The target is the fungal protein HMF1.

Target sequence: MSATPVFTKNAAPPAGPYSQAIKTPTTIYCSGQIPCDAEGNLVEGTIQEKTAACIANLKAVLEEAGSGIEKVVKVNAFLTDMANFAAMNEEYAKWFVHKPARSCVAVKQLPKGVDVEIECIALP

Starting nanobody, numbered sequentially along the chain: QVQLVESGGGSVQAGGSLRLSCVASGDTFKYYVMGWFRQAPGKEREGVAALRRSDGSTYYADSVKGRFTVSLDNAKNTVYLQMNSLKPEDTALYYCAAGFLLKGRSVQRIRVLYWGQGTQVTVSA

Predicted structure:
Amino acid sequence: MSATPVFTKNAAPPAGPYSQAIKTPTTIYCSGQIPCDAEGNLVEGTIQEKTAACIANLKAVLEEAGSGIEKVVKVNAFLTDMANFAAMNEEYAKWFVHKPARSCVAVKQLPKGVDVEIECIALP
Amino acid sequence: QVQLVESGGGSVQAGGSLRLSCVASGDTFKYYVMGWFRQAPGKEREGVAALRRSDGSTYYADSVKGRFTVSLDNAKNTVYLQMNSLKPEDTALYYCAAGFLLKGRSVQRIRVLYWGQGTQVTVSA
Repeated sequence: MSATPVFTKNAAPPAGPYSQAIKTPTTIYCSGQIPCDAEGNLVEGTIQEKTAACIANLKAVLEEAGSGIEKVVKVNAFLTDMANFAAMNEEYAKWFVHKPARSCVAVKQLPKGVDVEIECIALP
Repeated sequence: QVQLVESGGGSVQAGGSLRLSCVASGDTFKYYVMGWFRQAPGKEREGVAALRRSDGSTYYADSVKGRFTVSLDNAKNTVYLQMNSLKPEDTALYYCAAGFLLKGRSVQRIRVLYWGQGTQVTVSA
């Protein structure tokens, strides 16, 4: 067994043909999370609140996989407008104090019309 | 790693008052809404009152509006529920909750990440 799907009721359900994460013996690959609850209801608020909600979803997935935010080594952050970069960073920095590698880009659209989505890769 | 510890529950006669407290500890930056839910025997848990930390907005169930007040002491990481004009139907186990506000801006539309263990409120006729 070299790859195991991860699922938790505490994060956004898959909305397509993917898993919340795939766990291998060396690496956990987490799908992007949008700012919503486990039923897909969107979070209301500032970009900081939405960023926190994305990361809380990733945290739930990582914990189900036996890992945690502190073991994240790579993050991809997707915004729909780089004007939100500083506000996203303000919240992001509170969670990722260990400063994993990161890419941040602006994309044309994100699922459900949200303005932020975050994915990560972690050690077990 | 957020822990929520409630206190202040007890028994009181109808028309009386109680003040509930909930002390949050740990990574308090991980949530933006604090509030109170309750569950009476045989009923589902329902939102009672909530406060959004980002702008101080408050939200109440219709059944408690005007009687209950939620407030936050940031220095002590403590949220309070002042319950006045208590009625027998307010009898329930009251839970502190922390999380995020969902679209709809209602005390019933909160994504709760952390729950307290509950404190009992009993209101005698």

All structures and binding effects here are computed estimates that only experiments could confirm.

The first mutant of the starting design, our initial reference, is L102R/Y114D, both in CDR3. L102 rests against target D37, N41 and V43, while Y114 has no lasting contact. The calculation strongly disfavors the pair, and no reliable complex emerges. A charged arginine may suit the surface around V43 poorly, though the aspartate could also be responsible.

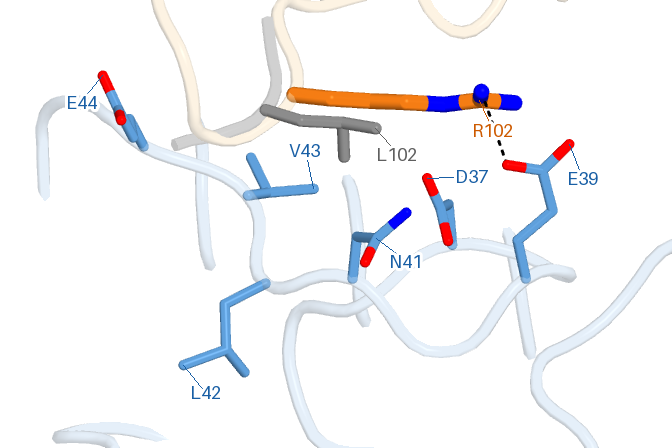
L102R near target D37, N41 and V43, with the old side chain gray, the new one orange and target residues blue. Throughout, dashed lines are the polar contacts of just the one model drawn; the discussion ignores those that don't recur across predictions.

In F29R/L113F, F29 of CDR1 starts against target K94 and W95, and L113 of CDR3 only grazes target A56. This mutant is predicted to bind better and becomes the reference. R29 makes no stable contact, but F113 lies against target A56 and N57, and binder K30 and Y31 gain contacts with target K94 and A56, respectively. The larger ring plausibly covers helix surface that leucine hardly reaches.

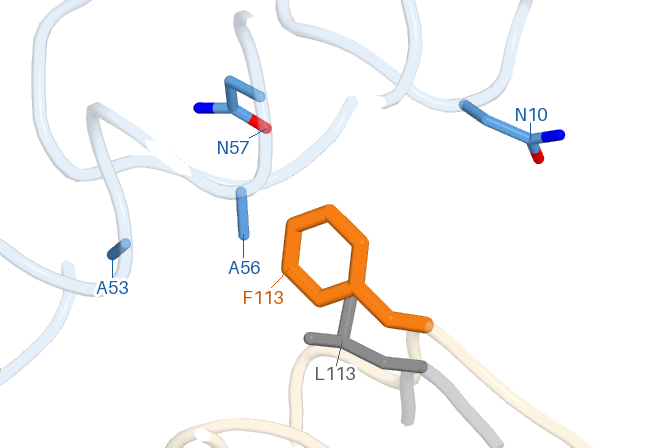
L113F beside target A53, A56 and N57.

L101F/F113L changes L101, whose backbone hydrogen-bonds to target E44, and removes the ring touching target A56 and N57. By the model, it is less likely to bind. F101 keeps the backbone bond, but L113 reaches only A56, and binder Y31 leaves target A56 and W95. The ring at 113 may help seat CDR1.

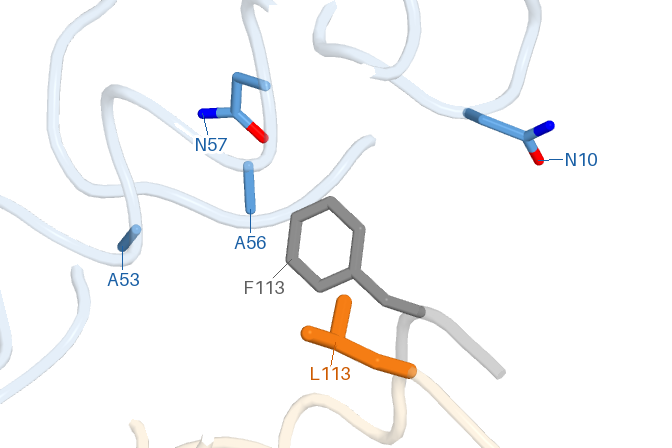
F113L beside target A53, A56 and N57.

R52H/F113L pairs the same reversion with a change to CDR2's R52, which forms a salt bridge with target E49. Predicted binding is worse. H52 hydrogen-bonds to E49 instead, L113 just brushes A56, and binder Y31 loses the same contacts. Their repeated loss points toward F113L, although giving up the charge pair may cost something too.

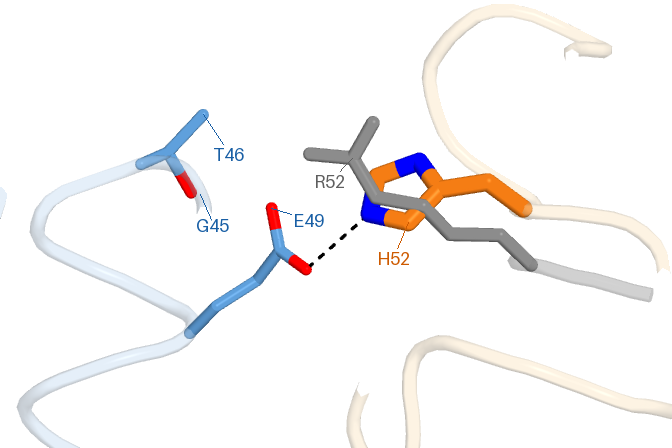
R52H near target T46 and E49.

L102A/R109S/R111F alters three CDR3 residues. L102 touches target D37, N41 and V43, R109 skims N41, and R111 lies along D37 while hydrogen-bonding to the target backbone at N10. The mutant is far less likely to bind, by the model, and has no dependable pose. Alanine would leave much of leucine's space empty, but the three effects cannot be separated.

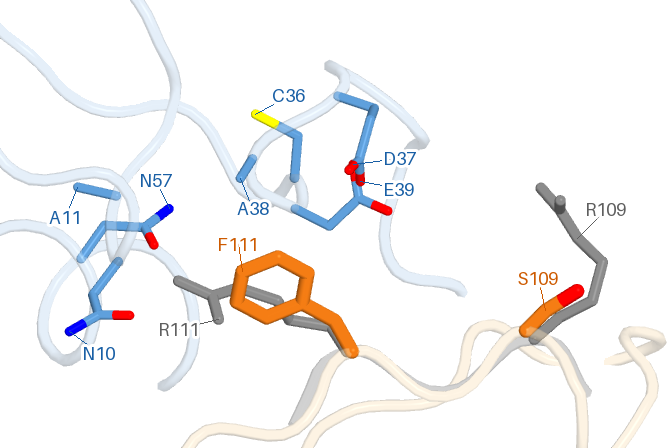
R111F and R109S laid onto the earlier design's pose, near target N10, C36 and D37.

Next comes K30L/L102Y. In CDR1, K30 contacts target K94 and W95 and hydrogen-bonds to the K94 backbone, while L102 occupies its patch by target V43. The calculation heavily disfavors this mutant and cannot place it with confidence. Leucine cannot donate lysine's side-chain hydrogen bond, and tyrosine may fit the patch poorly.

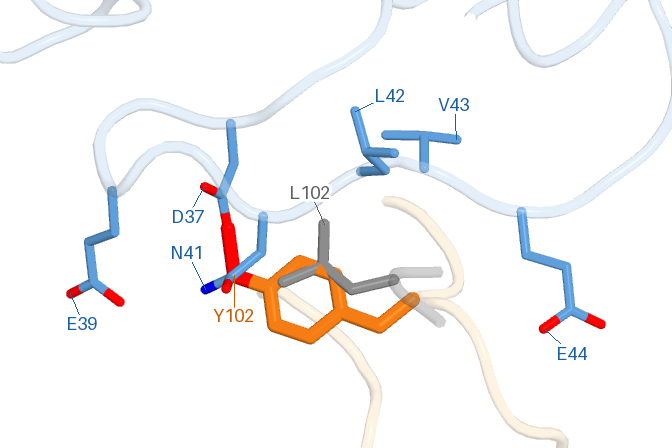
L102Y near target D37, N41 and V43.

S54A/L102W revisits that patch and removes a CDR2 hydroxyl that hydrogen-bonds to target E49. It is predicted to bind worse. A54 merely touches E49, while W102 keeps leucine's partners and adds target L42. There is evidently room for a large ring, so the cost may lie in the lost hydrogen bond or in binder R105's reduced contact with target E44.

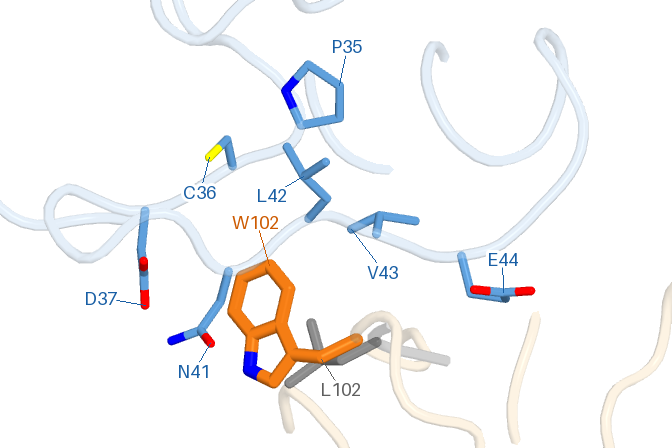
L102W among target D37, N41, L42 and V43.

R52S/F100Y changes the salt-bridge partner of target E49 along with CDR3's F100, which covers target V43, A52, A53 and A56. Binding is predicted to be much worse, with no convincing pose. Serine is short and uncharged, and tyrosine would bring a hydroxyl to a nonpolar surface, so either could be at fault.

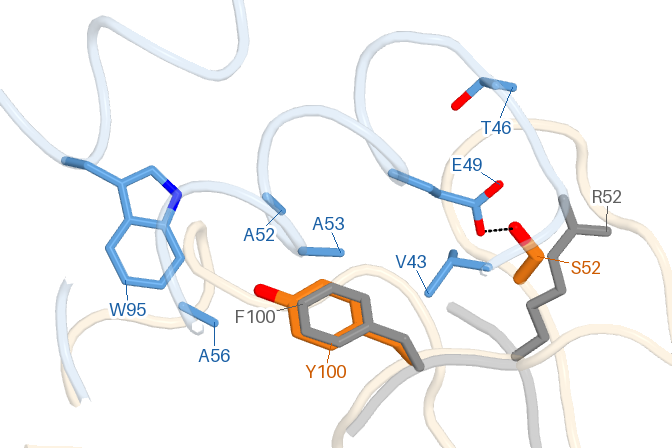
F100Y and R52S with target V43, E49, A52, A53 and A56.

In S106T/R111L, CDR3's S106 has no regular partner, while R111 touches target D37 and bonds to the target's N10 backbone. The calculation favors this mutant, which becomes the reference. T106 stays off the target, and L111 keeps the D37 contact without the hydrogen bond. A compact nonpolar side chain may be cheaper to bury here than arginine, though threonine could also help by shaping the loop.

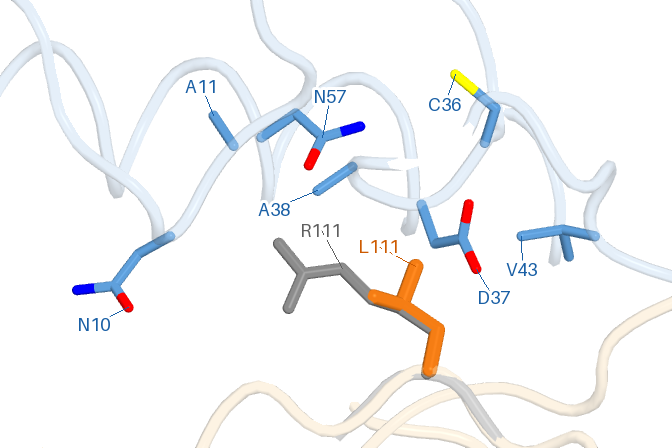
R111L near target N10, C36 and D37.

L101S/R105N/F113L touches L101, backbone-bonded to target E44, R105, which forms a salt bridge with that glutamate, and F113, over target A56 and N57. The model makes binding far less likely and finds no trustworthy arrangement. Serine could keep the backbone bond, so the cause is unclear, but F113L again accompanies a decline.

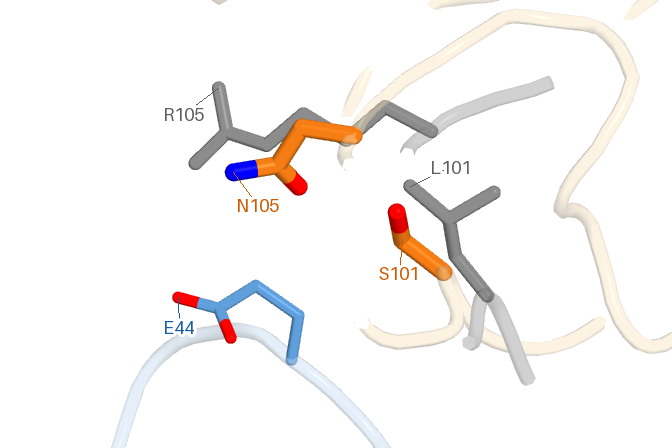
L101S and R105N beside target E44.

R52K/R105Y replaces the arginines paired with target E49 and E44, respectively. It is disfavored by the calculation. K52 retains its salt bridge and Y105 hydrogen-bonds to E44, but binder S54 loses its bond to E49. Arginine's broad, flat tip may organize the contacts around E49 better than lysine's does.

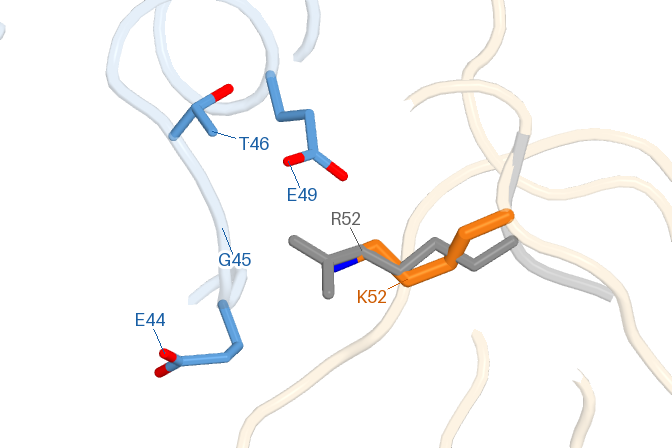
R52K near target T46 and E49.

R52K/F100I again changes the partner of target E49, now with the ring covering target V43, A52, A53 and A56. This mutant is predicted to bind far worse. K52 scarcely reaches E49, and I100 touches V43 and E49 but leaves the alanines. Since R52K cost less in the previous mutant, losing the ring over this nonpolar patch probably adds to the damage.

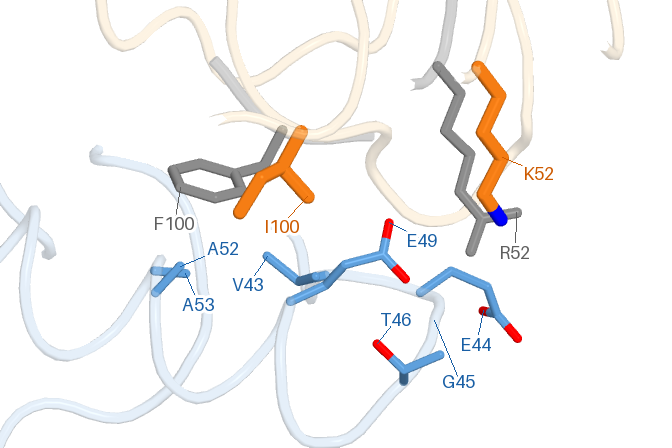
F100I and R52K with target V43, E49, A52 and A53.

R52H/L111R alters the salt bridge to target E49 and the leucine against target D37. The calculation disfavors it strongly. H52 hydrogen-bonds to E49 and R111 regains the target's N10 backbone, yet binder S54 loses its bond to E49 and binder R105 its salt bridge to target E44. The result fits a preference for leucine at 111, although histidine may share the blame.

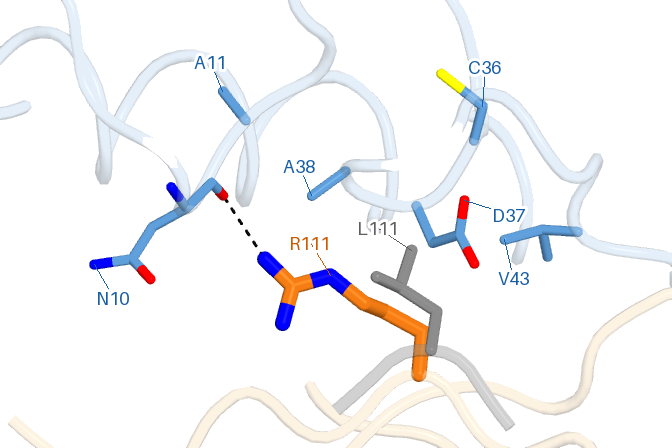
L111R near target N10, C36 and D37.

L101F/F113T changes the residue backbone-bonded to target E44 and the ring over target A56 and N57. By the model, binding is much less likely. F101 preserves the backbone bond, but T113 loses steady contact, and binder Y31 leaves A56. With the same L101F, leucine at 113 gave a milder decline, suggesting that this site needs nonpolar bulk, although the reference has changed in between.

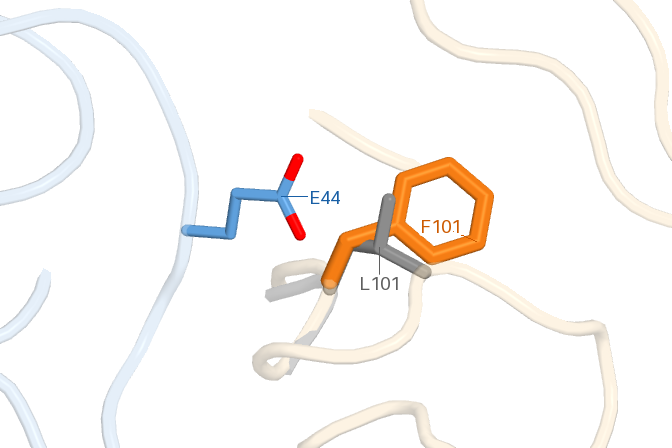
L101F beside target E44.

In Y32L/R109L/L111S, CDR1's Y32 lies against target E49, A52 and E91 and hydrogen-bonds to E91. R109 grazes target N41, and L111 meets target D37. Predicted binding is far worse, and the pose is uncertain. Leucine lacks tyrosine's ring and hydroxyl, and serine offers little surface at 111, so either loss could matter.

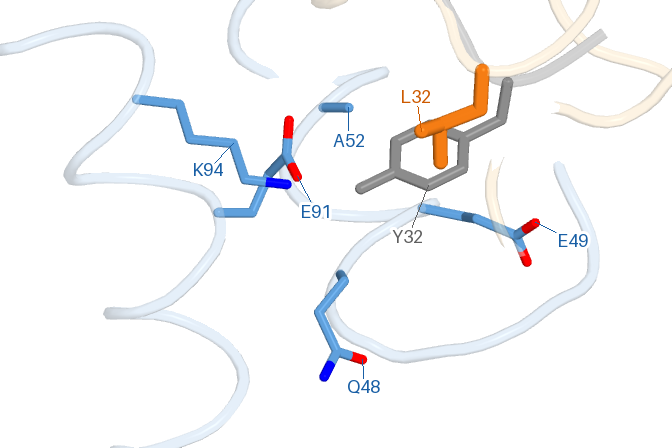
Y32L near target E49, A52 and E91.

L111T/F113M replaces the residues against target D37 and against target A56 and N57. The calculation weighs heavily against it, yielding no reliable complex. Threonine is shorter and more polar than leucine, and flexible methionine may be a poor substitute for a flat ring.

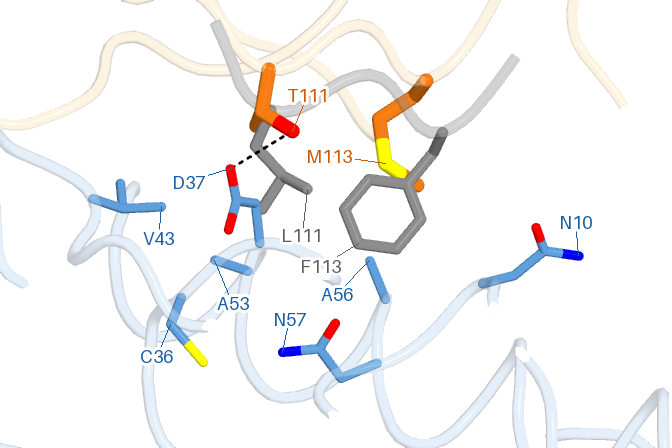
L111T and F113M near target D37, A56 and N57.

T28V/R105G/Y114I changes CDR1's T28, which has no persistent contact, R105, salt-bridged to target E44, and Y114, which now hydrogen-bonds to target K59. It is predicted to bind better and becomes the reference. None of the new residues holds a steady contact, although binder Y32 gains target Q48. The contacts do not explain the gain, but the E44 salt bridge is evidently dispensable in this combination.

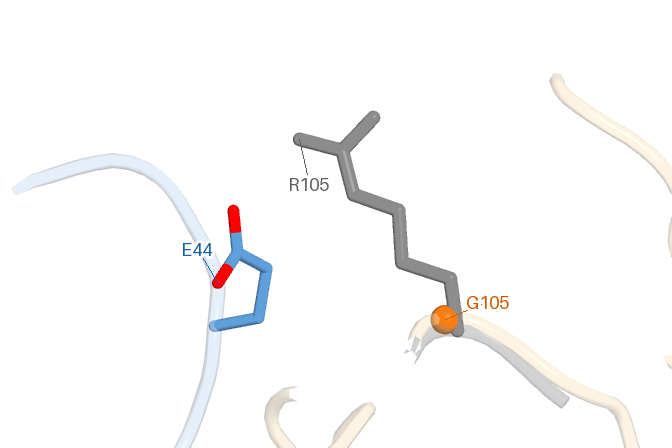
R105G beside target E44.

This mutant is the best overall and carries T28V/F29R/R105G/S106T/R111L/L113F/Y114I. It has a confidently modelled interface and is predicted to bind far better than the starting design.

Final sequence: QVQLVESGGGSVQAGGSLRLSCVASGDVRKYYVMGWFRQAPGKEREGVAALRRSDGSTYYADSVKGRFTVSLDNAKNTVYLQMNSLKPEDTALYYCAAGFLLKGGTVQRILVFIWGQGTQVTVSA

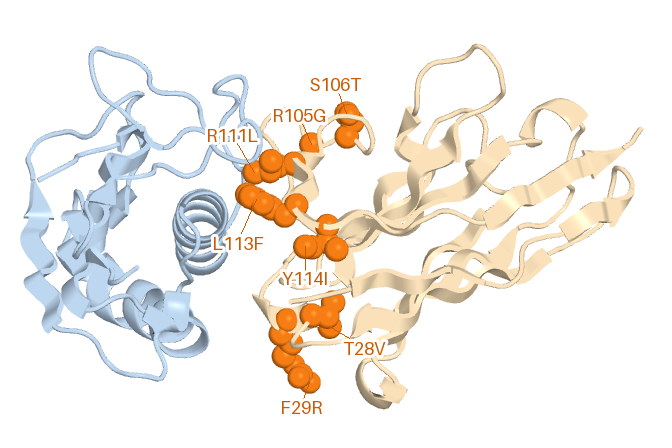
The final complex, with the target pale blue, the binder pale orange and side chains that differ from the start as orange spheres.

The predictions favor nonpolar coverage by CDR3, though no mutation was tested alone. Phenylalanine at binder 100 suits target V43, A52, A53 and A56, and another at 113 suits target A56 and N57. Leucine is preferred at binder 102 and 111, against the target loop around D37. The backbones of binder 101 and 103 hydrogen-bond to target E44 and L42.

Around this core, the predictions favor arginine at binder 52 and serine at 54 for target E49, and tyrosine at 32 for target E91. Binder K30 and Y31 rest against target W95. The calculation disfavors mutants that replace the ring at 100 or 113, exchange R52 even for lysine, change L102, or put a small polar residue at 111. Nor does every nearby acid need a positive partner, since the best design has no arginine facing target D37 or E44.